# Mutating a minibinder against a LuxR family regulator

The target is a LuxR family transcriptional regulator from Actinomycetes, possibly just one domain of it. The binding site lies mostly on β-strands and their adjoining loops.

Target sequence: MRRKTSLTALARHELEHAMSAASGRSAATVQGGHDRMLRQTVIGIRAGESLKVGESPSEATLQVLTGRVILHSGGRQSPGWIGDLLIVPDAPHSLEAVENSAVLLTVAKRMPALPDLVLAAASDAGLQ

The starting binder, a helical protein of 71 residues: SEEEREASELFEIAMQLHQVYYLIDDEEGARRQLSGYSKEKLRKLHDFVADEFKGEGREEMLELIERVLAA

Predicted complex (target, then binder):
């Protein structure tokens, strides 16, 4: 990484926003971009709220930064506390905030976003 | 409240749109998601993203919603 982000400070800020927001939720993207494979978003969720997430072809994890959550999918429940890493299933799921919580969502694209033109340019230059 | 329920729905729609369009780069899937909403819902979603969504992907989502509204 080329710069530092305090996940502790960001989790506090996003949770404060989620607690005052009409939706009871907040999100801020920490890492991403069209030319990047790794995408990371901090999500704040007020106690008692849930966030439904549809099925995605991408791999993803949720790291609990603070609070307590339950990940629901296919009748299974996976509880998570601060410091836990939850593996997001390849099926529809929802994240329930048992307490005021903040999580780090990490998504990895299955295919590189590199265009064929970039690969062709590297080949033309004799790079491997 | 009804305001809170609507805001919760809009947040979930925005997060789904962000995932489909920005995170996994599936513009066709994102357009399908948006085309299922009324123009009134799309305008509310646009305002919600403009006011409440922070960080990378915000402007891209706004531009896509605007294009769908213009169609």
């Amino acid at each position: 990484m080329r710069r530092k982000t305090s996940l502790t400070a960001l989790a506090r800020h996003e949770l404060e926003h989620a607690m005052s927001a009409a939706s009871g939720r907040s999100a801020a993207t920490v890492q991403g971009g069209h030319d990047r494979m790794l995408r990371q978003t901090v999500i704040g969720i007020r106690a008692g709220e849930s966030l439904k997430v549809g099925e995605s072809p991408s791999e993803a994890t949720l790291q609990v930064l603070t609070g307590r959550v339950i990940l629901h999918s296919g009748g299974r429940q996976s509880p998570g506390w601060i410091g836990d890493l939850l593996i997001v299933p390849d099926a529809p799921h929802s994240l329930e905030a048992v307490e005021n919580s903040a999580v780090l969502l990490t998504v990895a694209k299955r295919m590189p976003a590199l265009p064929d033109l970039v690969l062709a340019a590297a080949s033309d230059a004799g790079l491997q | 409240s009804e305001e809170e329920r609507e805001a919760s729905e809009l947040f979930e729609i925005a997060m789904q749109l962000h995932q489909v369009y920005y995170l996994i780069d599936d513009e066709e899937g994102a357009r399908r998601q948006l085309s299922g909403y009324s123009k009134e819902k799309l305008r509310k979603l646009h305002d919600f993203v403009a006011d409440e969504f922070k960080g990378e992907g915000r402007e891209e989502m706004l531009e896509l919603i605007e294009r769908v509204l213009a169609a």

Its first helix makes most of the initial contacts. Binder Phe11 rests against target Ser23, Arg25, Ser26 and Leu51, while binder His18 and Tyr22 hydrogen-bond to target Thr29 and the Gly33 backbone, respectively. Just past the helix, binder Asp25 forms a salt bridge with target Lys109.

The structures are computed, so every effect on binding is a prediction rather than a measurement. Each trial mutates the best binder so far, the incumbent, and is judged against it.

## Trial 1: Lys54Phe

In this model, Lys54Phe appears to leave binding about the same. The loop lysine only grazes target Ala27, Ala28 and Thr29, whereas phenylalanine leans on target His17. Binder Glu60 also gains a hydrogen bond to target His34. These contacts bring no evident net benefit, and Lys54 stays.

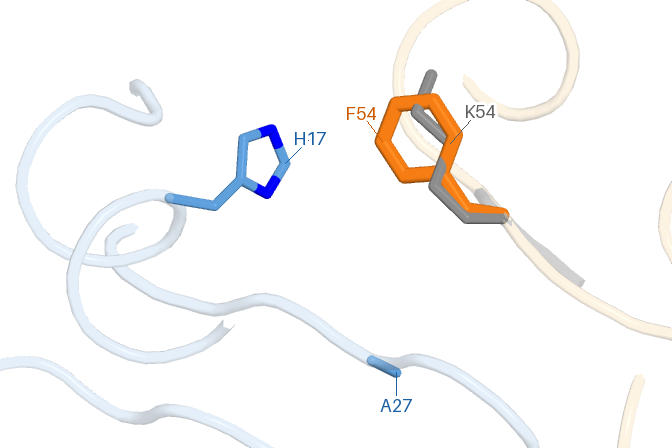
Lys54Phe, with the old side chain gray, the new one orange, and target His17 and Ala27 blue. Only one of the repeated predictions is pictured each time, with dashes for its possible hydrogen bonds; only those that persist from model to model count as bonds in the text.

## Trial 2: Phe11Thr, Tyr22Gln, Asp25Glu, Lys54Asn

The short version for Phe11Thr, Tyr22Gln, Asp25Glu and Lys54Asn: likely worse binding. The variant cannot be placed reliably, so its contacts are unknown. Two aromatic interface residues become smaller and more polar, which plausibly costs packing, but no single mutation can be blamed.

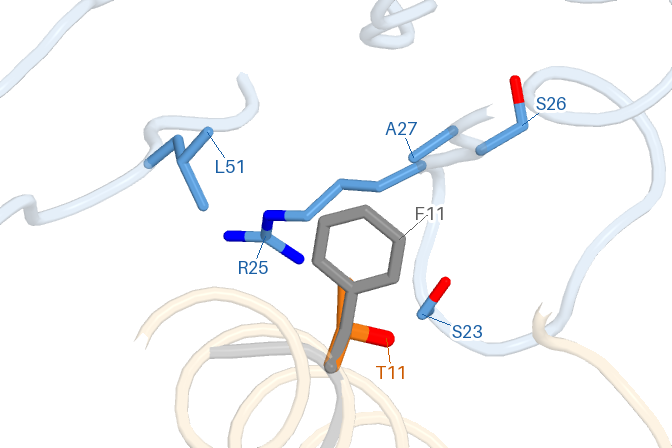
Phe11Thr, overlaid on the incumbent's pose, with target Ser23, Arg25, Ser26 and Leu51.

## Trial 3: His18Tyr, Lys54Arg

If the binder receives His18Tyr and Lys54Arg, it is predicted to bind far more strongly. On helix 1, Tyr18 keeps histidine's hydrogen bond to target Thr29 and also reaches target Thr41, bonding and packing there. Arg54 lies against target Glu14, His17 and Ala28, forms a salt bridge with that glutamate, and pairs its backbone with those of target Ala27 and Thr29.

Target Thr29 also gains packing from binder Tyr22 and a hydrogen bond from the backbone of binder Gly57. A loosely engaged loop thus seems to become fastened along a target strand. The mutations cannot be credited separately, and both enter the new incumbent.

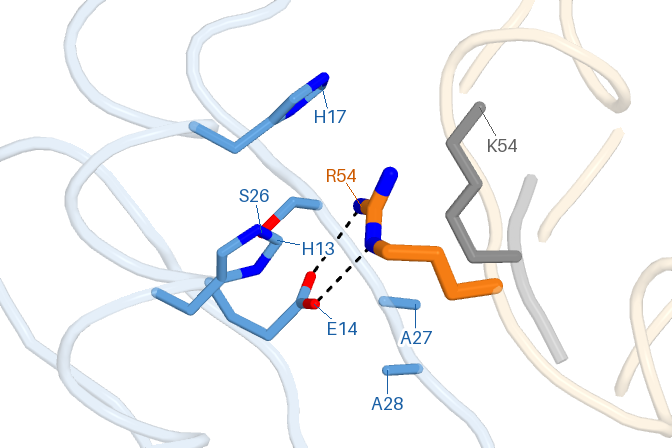
Lys54Arg with target Glu14, His17, Ala27 and Ala28.

## Trial 4: Tyr22Arg

As modelled, Tyr22Arg leaves the binder far worse at binding. The helix 1 tyrosine covers target Thr29 and hydrogen-bonds to the target's Gly33 backbone, while its own backbone bonds to target Arg39. No dependable pose emerges with arginine. Losing the ring may matter, as may bringing a positive charge near Arg39.

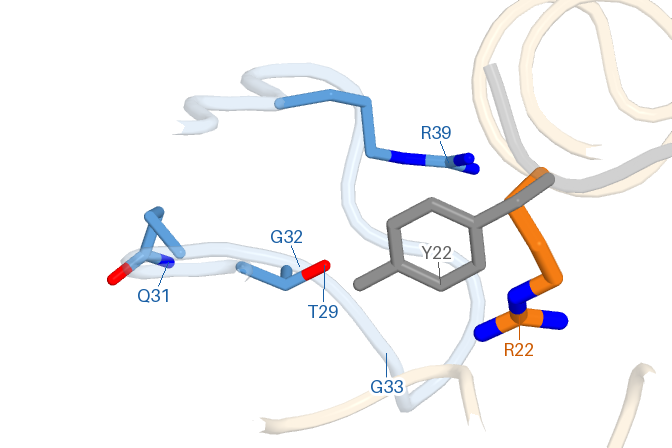
Tyr22Arg with target Thr29, Gly33 and Arg39.

## Trial 5: Asp25Ile

For Asp25Ile, the short version is likely much worse binding. Isoleucine in this loop touches target Arg39 but gives up the packing and salt bridge with target Lys109. A regained contact between binder Ile24 and target Pro57 does not compensate. This basic patch appears to need a negative charge.

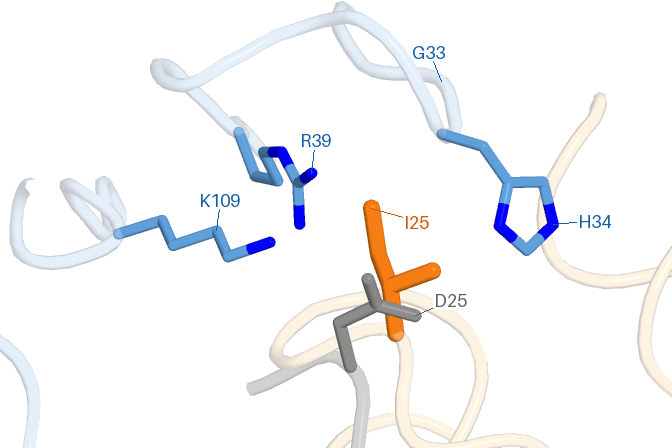
Asp25Ile with target His34, Arg39 and Lys109.

## Trial 6: Phe11Glu, Ile24Thr

With Phe11Glu and Ile24Thr, the binder is expected to bind far less strongly. Its placement becomes uncertain. In the incumbent, Ile24 only skirts the target loop around Pro57, whereas Phe11 is well packed. Putting a carboxylate beside target Leu51 is the likelier problem, although the pair leaves that unproven.

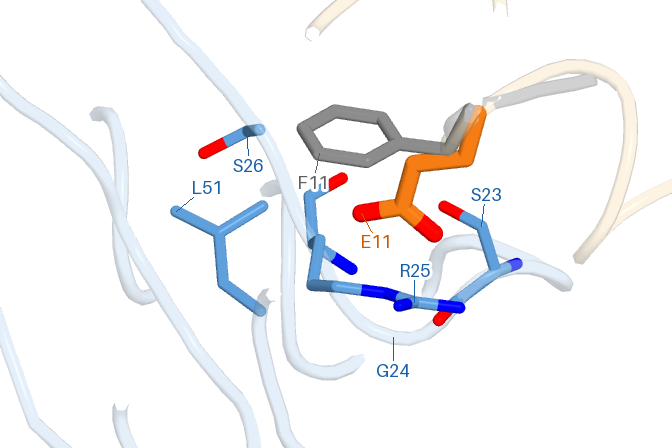
Phe11Glu, overlaid on the incumbent's pose, with target Ser23, Arg25, Ser26 and Leu51.

## Trial 7: Ala7Met, Glu12Gln, Asp25Asn, Glu60Ala

In this model, Ala7Met, Glu12Gln, Asp25Asn and Glu60Ala appear to weaken binding greatly. On helix 1, Met7 keeps alanine's contacts with target Ala22 and Ser23, and Gln12 gains a hydrogen bond to the target's Lys52 backbone. Binder position 60 loses only a marginal contact.

Asn25 bonds to target His34 instead of pairing with target Lys109. That lost salt bridge echoes Asp25Ile and is a reasonable suspect, even though the side chain stays polar and similar in size.

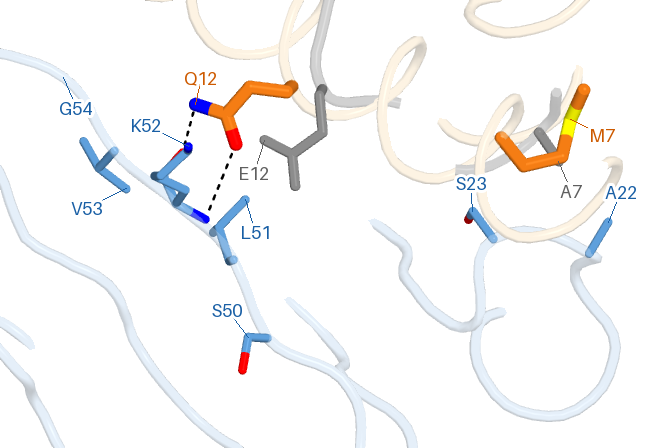
Glu12Gln and Ala7Met with target Ala22, Ser23, Leu51 and Lys52.

## Trial 8: Ala7Phe, Met15Ile, Tyr22Leu, Glu56Tyr

In brief, Ala7Phe, Met15Ile, Tyr22Leu and Glu56Tyr likely mean much worse binding. There is no trustworthy pose to interpret. Leucine cannot replace the tyrosine's side-chain hydrogen bond to target Gly33, and Phe7 might crowd target Ala22 and Ser23, but both explanations are conjecture.

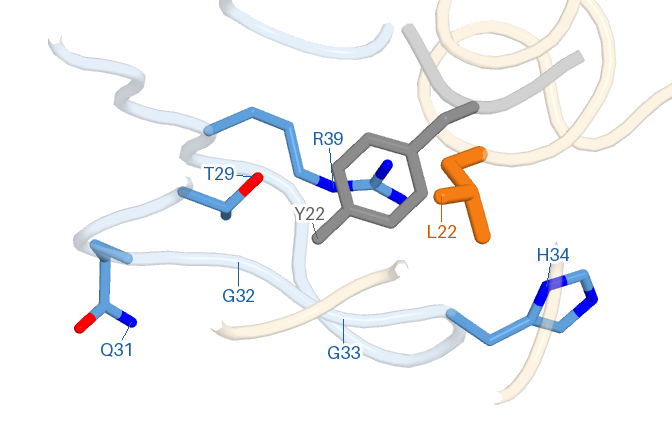
Tyr22Leu with target Thr29, Gly33, His34 and Arg39.

## Trial 9: Glu52Asn

Given Glu52Asn, the binder is predicted to bind more strongly. Both side chains on helix 3 merely brush the target around Ala21 and Arg25. Binder Glu60 gains a hydrogen bond to target His34, but that also appears in trial 1 without benefit, so the contacts do not readily explain the gain. Asn52 joins the incumbent.

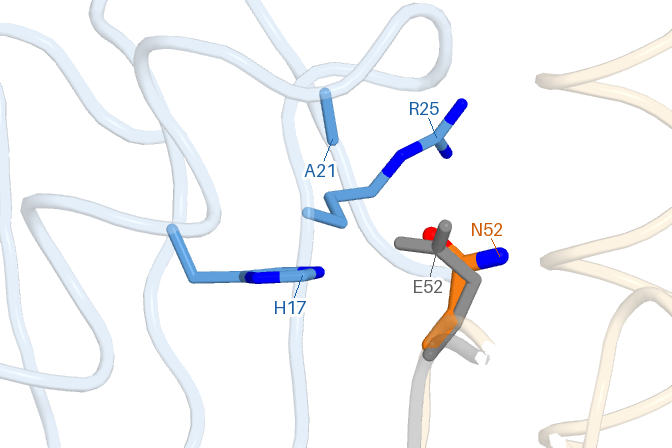
Glu52Asn with target His17, Ala21 and Arg25.

## Trial 10: Met15Phe, Tyr18His, Leu23Phe, Arg54Lys

Modelled together, Met15Phe, Tyr18His, Leu23Phe and Arg54Lys appear to leave binding far worse. Both phenylalanines broaden the packing of helix 1, with Phe15 reaching target Ile43 and Leu105, and Phe23 reaching target Met37, Leu38 and Lys109.

The other mutations reverse trial 3, however. His18 loses target Thr41, Lys54 loses the backbone pairing and the salt bridge to target Glu14, and binder Gly57 releases target Thr29. These losses probably outweigh any extra packing.

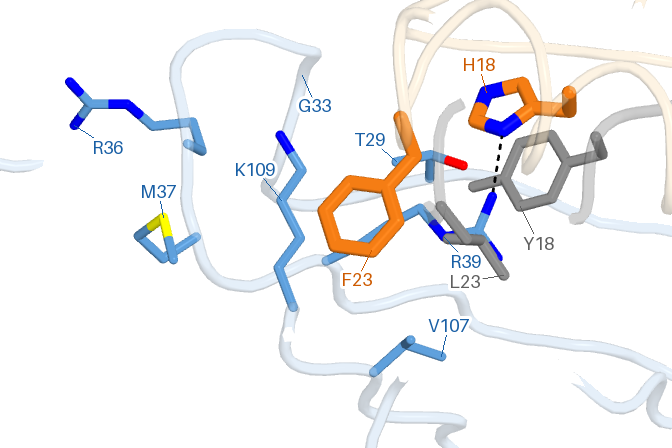
Leu23Phe and Tyr18His with target Thr29, Met37, Arg39, Val107 and Lys109.

## Trial 11: Arg54Asn, Arg58Asn

The short version for Arg54Asn and Arg58Asn: likely far worse binding. Asn54 preserves the backbone bonds to target Ala27 and Thr29 but loses target Glu14 and His17. Binder Arg58, on helix 4, has little contact to lose. This suggests that backbone pairing is insufficient without arginine's reach and charge at 54, though position 58 may contribute.

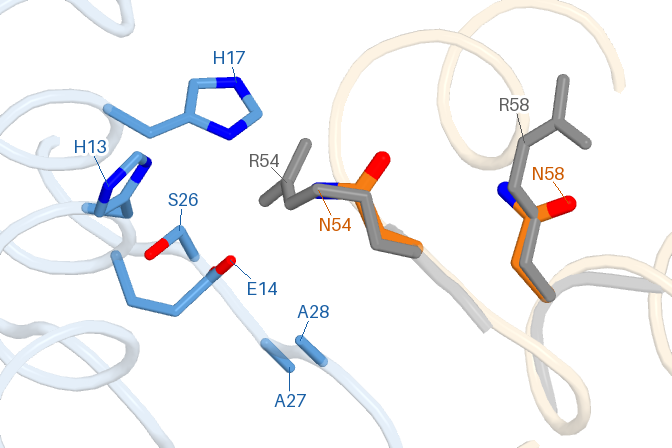
Arg54Asn and Arg58Asn with target Glu14, His17, Ala27 and Ala28.

## Trial 12: Met15Phe, Gln16Glu, Ile24Gly, Asp26Asn

If the binder takes Met15Phe, Gln16Glu, Ile24Gly and Asp26Asn, it is expected to bind more strongly. Phe15 spans target Ile43 and Leu51, a hydrophobic pair suited to a ring, where the incumbent's methionine meets only Leu51. Binder Asp25 adds a salt bridge to target Arg39, perhaps helped by its new neighbours Gly24 and Asn26, which make little or no contact themselves.

There are apparent costs: Glu16 sits near the like charge of target Glu55, and binder Leu23 stops packing against target Arg39 and Val107. All four mutations pass into the incumbent, though not all need be helpful.

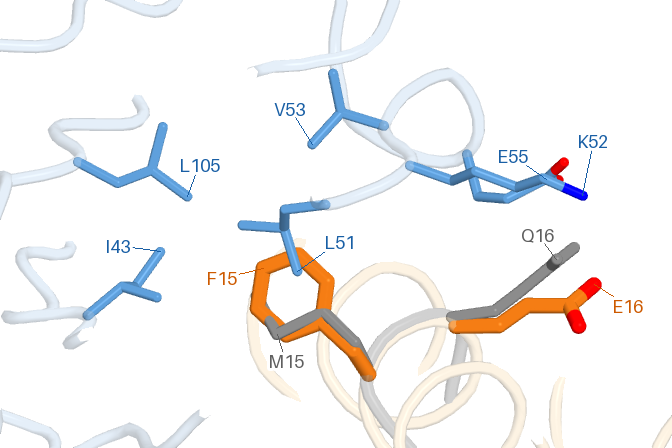
Met15Phe and Gln16Glu with target Ile43, Leu51 and Glu55.

## Trial 13: Gly57Tyr

In this model, Gly57Tyr appears to make binding much weaker. The glycine, on helix 4, hydrogen-bonds through its backbone to target Thr29, whereas tyrosine loses the bond and scarcely meets that residue. Having no side chain probably lets the main chain come close enough.

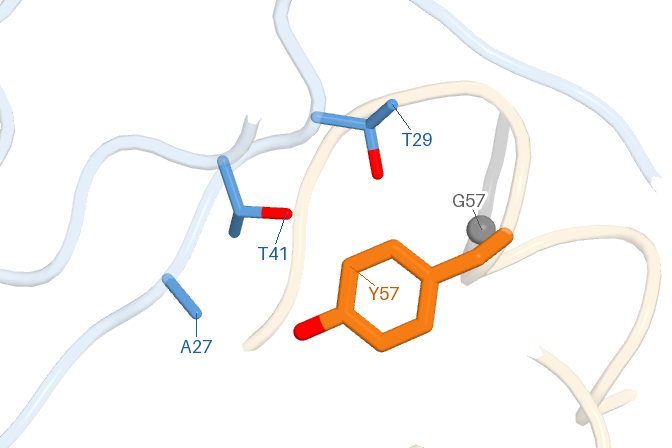
Gly57Tyr with target Ala27, Thr29 and Thr41.

## Trial 14: Val20Lys, Asp25Glu, Gly55Ser, Glu56Asn

For Val20Lys, Asp25Glu, Gly55Ser and Glu56Asn, the summary is likely worse binding. Glu25 retains the salt bridges to target Arg39 and Lys109, Ser55 gains packing against target Thr29, and Lys20 and Asn56 remain peripheral. The contacts do not explain the decline, although replacing a glycine beside binder Arg54 could strain the loop.

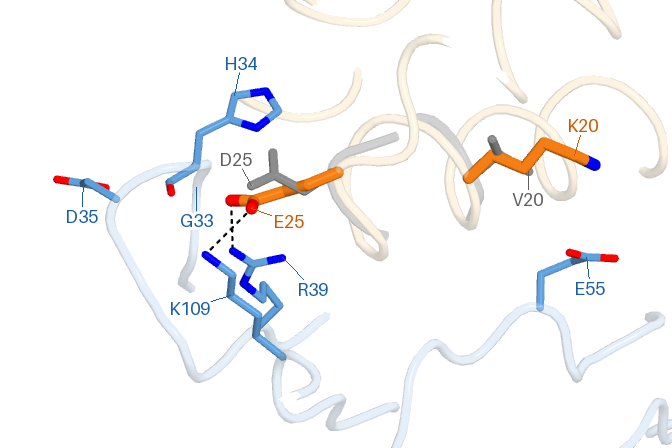
Asp25Glu and Val20Lys with target His34, Arg39, Glu55 and Lys109.

## Trial 15: Ser8Glu, Phe11Tyr, Phe15Tyr, Arg54Tyr

Carrying Ser8Glu, Phe11Tyr, Phe15Tyr and Arg54Tyr, the binder is predicted to bind far less strongly. The complex is too uncertain to assign contacts. Tyr54 cannot form a salt bridge with target Glu14, and hydroxyls at binder positions 11 and 15 may fit poorly around target Leu51. The serine that bonds to target Arg25 is also gone, so several causes are plausible.

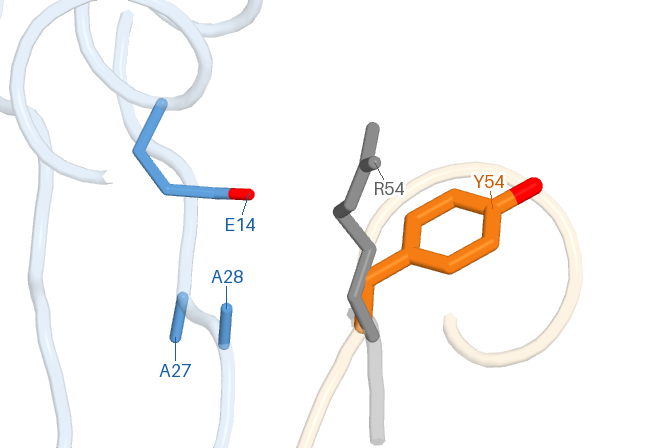
Arg54Tyr, overlaid on the incumbent's pose, with target Glu14, Ala27 and Ala28.

## Trial 16: Phe11Leu

As modelled, Phe11Leu leaves the binder much worse at binding. Leucine still meets target Ser23 and Arg25 but no longer packs against Ser26 or Leu51. Renewed packing between binder Leu23 and target Arg39 fails to compensate. Hydrophobicity alone seems insufficient at position 11, where a broad, flat ring can span the patch.

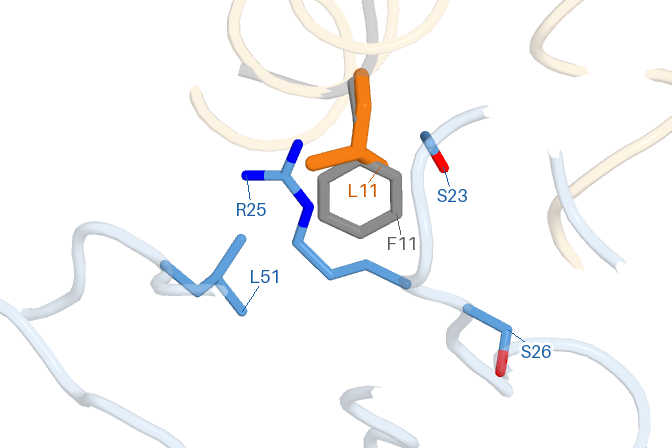
Phe11Leu with target Ser23, Arg25, Ser26 and Leu51.

## Trial 17: Ala7Leu, Phe11Leu, Tyr18Ser, Glu60Asn

The short version for Ala7Leu, Phe11Leu, Tyr18Ser and Glu60Asn: likely far worse binding. No reliable binding mode is found. Phe11Leu is already unfavorable alone, and Ser18 is probably too short to bridge target Thr29 and Thr41. The effects of the other mutations cannot be separated out.

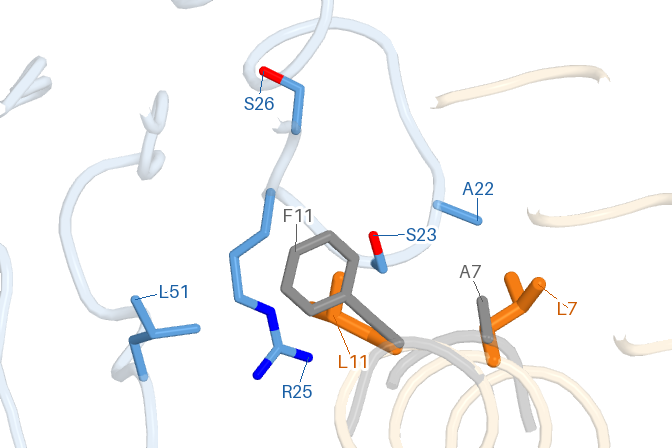
Phe11Leu and Ala7Leu, overlaid on the incumbent's pose, with target Ala22, Ser23, Arg25 and Leu51.

## The final design

The best design is the incumbent from trial 12, with a confidently modelled interface and far better predicted binding than the start. It carries Met15Phe, Gln16Glu, His18Tyr, Ile24Gly, Asp26Asn, Glu52Asn and Lys54Arg.

Final sequence: SEEEREASELFEIAFELYQVYYLGDNEEGARRQLSGYSKEKLRKLHDFVADNFRGEGREEMLELIERVLAA

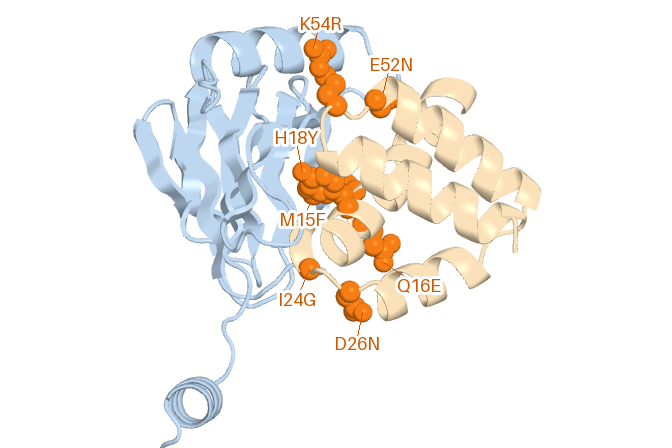
The final complex, with the target pale blue, the binder pale orange, and side chains that differ from the start as orange spheres.

## What this target wants

The predictions favor an aromatic face on the binder's first helix: Phe11 between target Ser23 and Leu51, Phe15 over target Ile43 and Leu51, Tyr18 bonded to target Thr29 and Thr41, and Tyr22 reaching target Gly33. Single mutations support Phe11 and Tyr22, while the case for Phe15 and Tyr18 rests on combinations.

They also favor charged anchors in the binder's loops, with Asp25 facing target Arg39 and Lys109, and Arg54 facing target Glu14. The backbones of binder Arg54 and Gly57 should lie close enough to bond to the target strand bearing Ala27 and Thr29. At binder position 52, asparagine is preferred to glutamate for reasons that remain unclear.

On this evidence, avoid shrinking the binder's ring at 11, replacing its tyrosines at 18 and 22, neutralizing 25, giving up arginine at 54 or adding bulk at 57. In these models, extra contacts elsewhere do not make up for losing one of those anchors.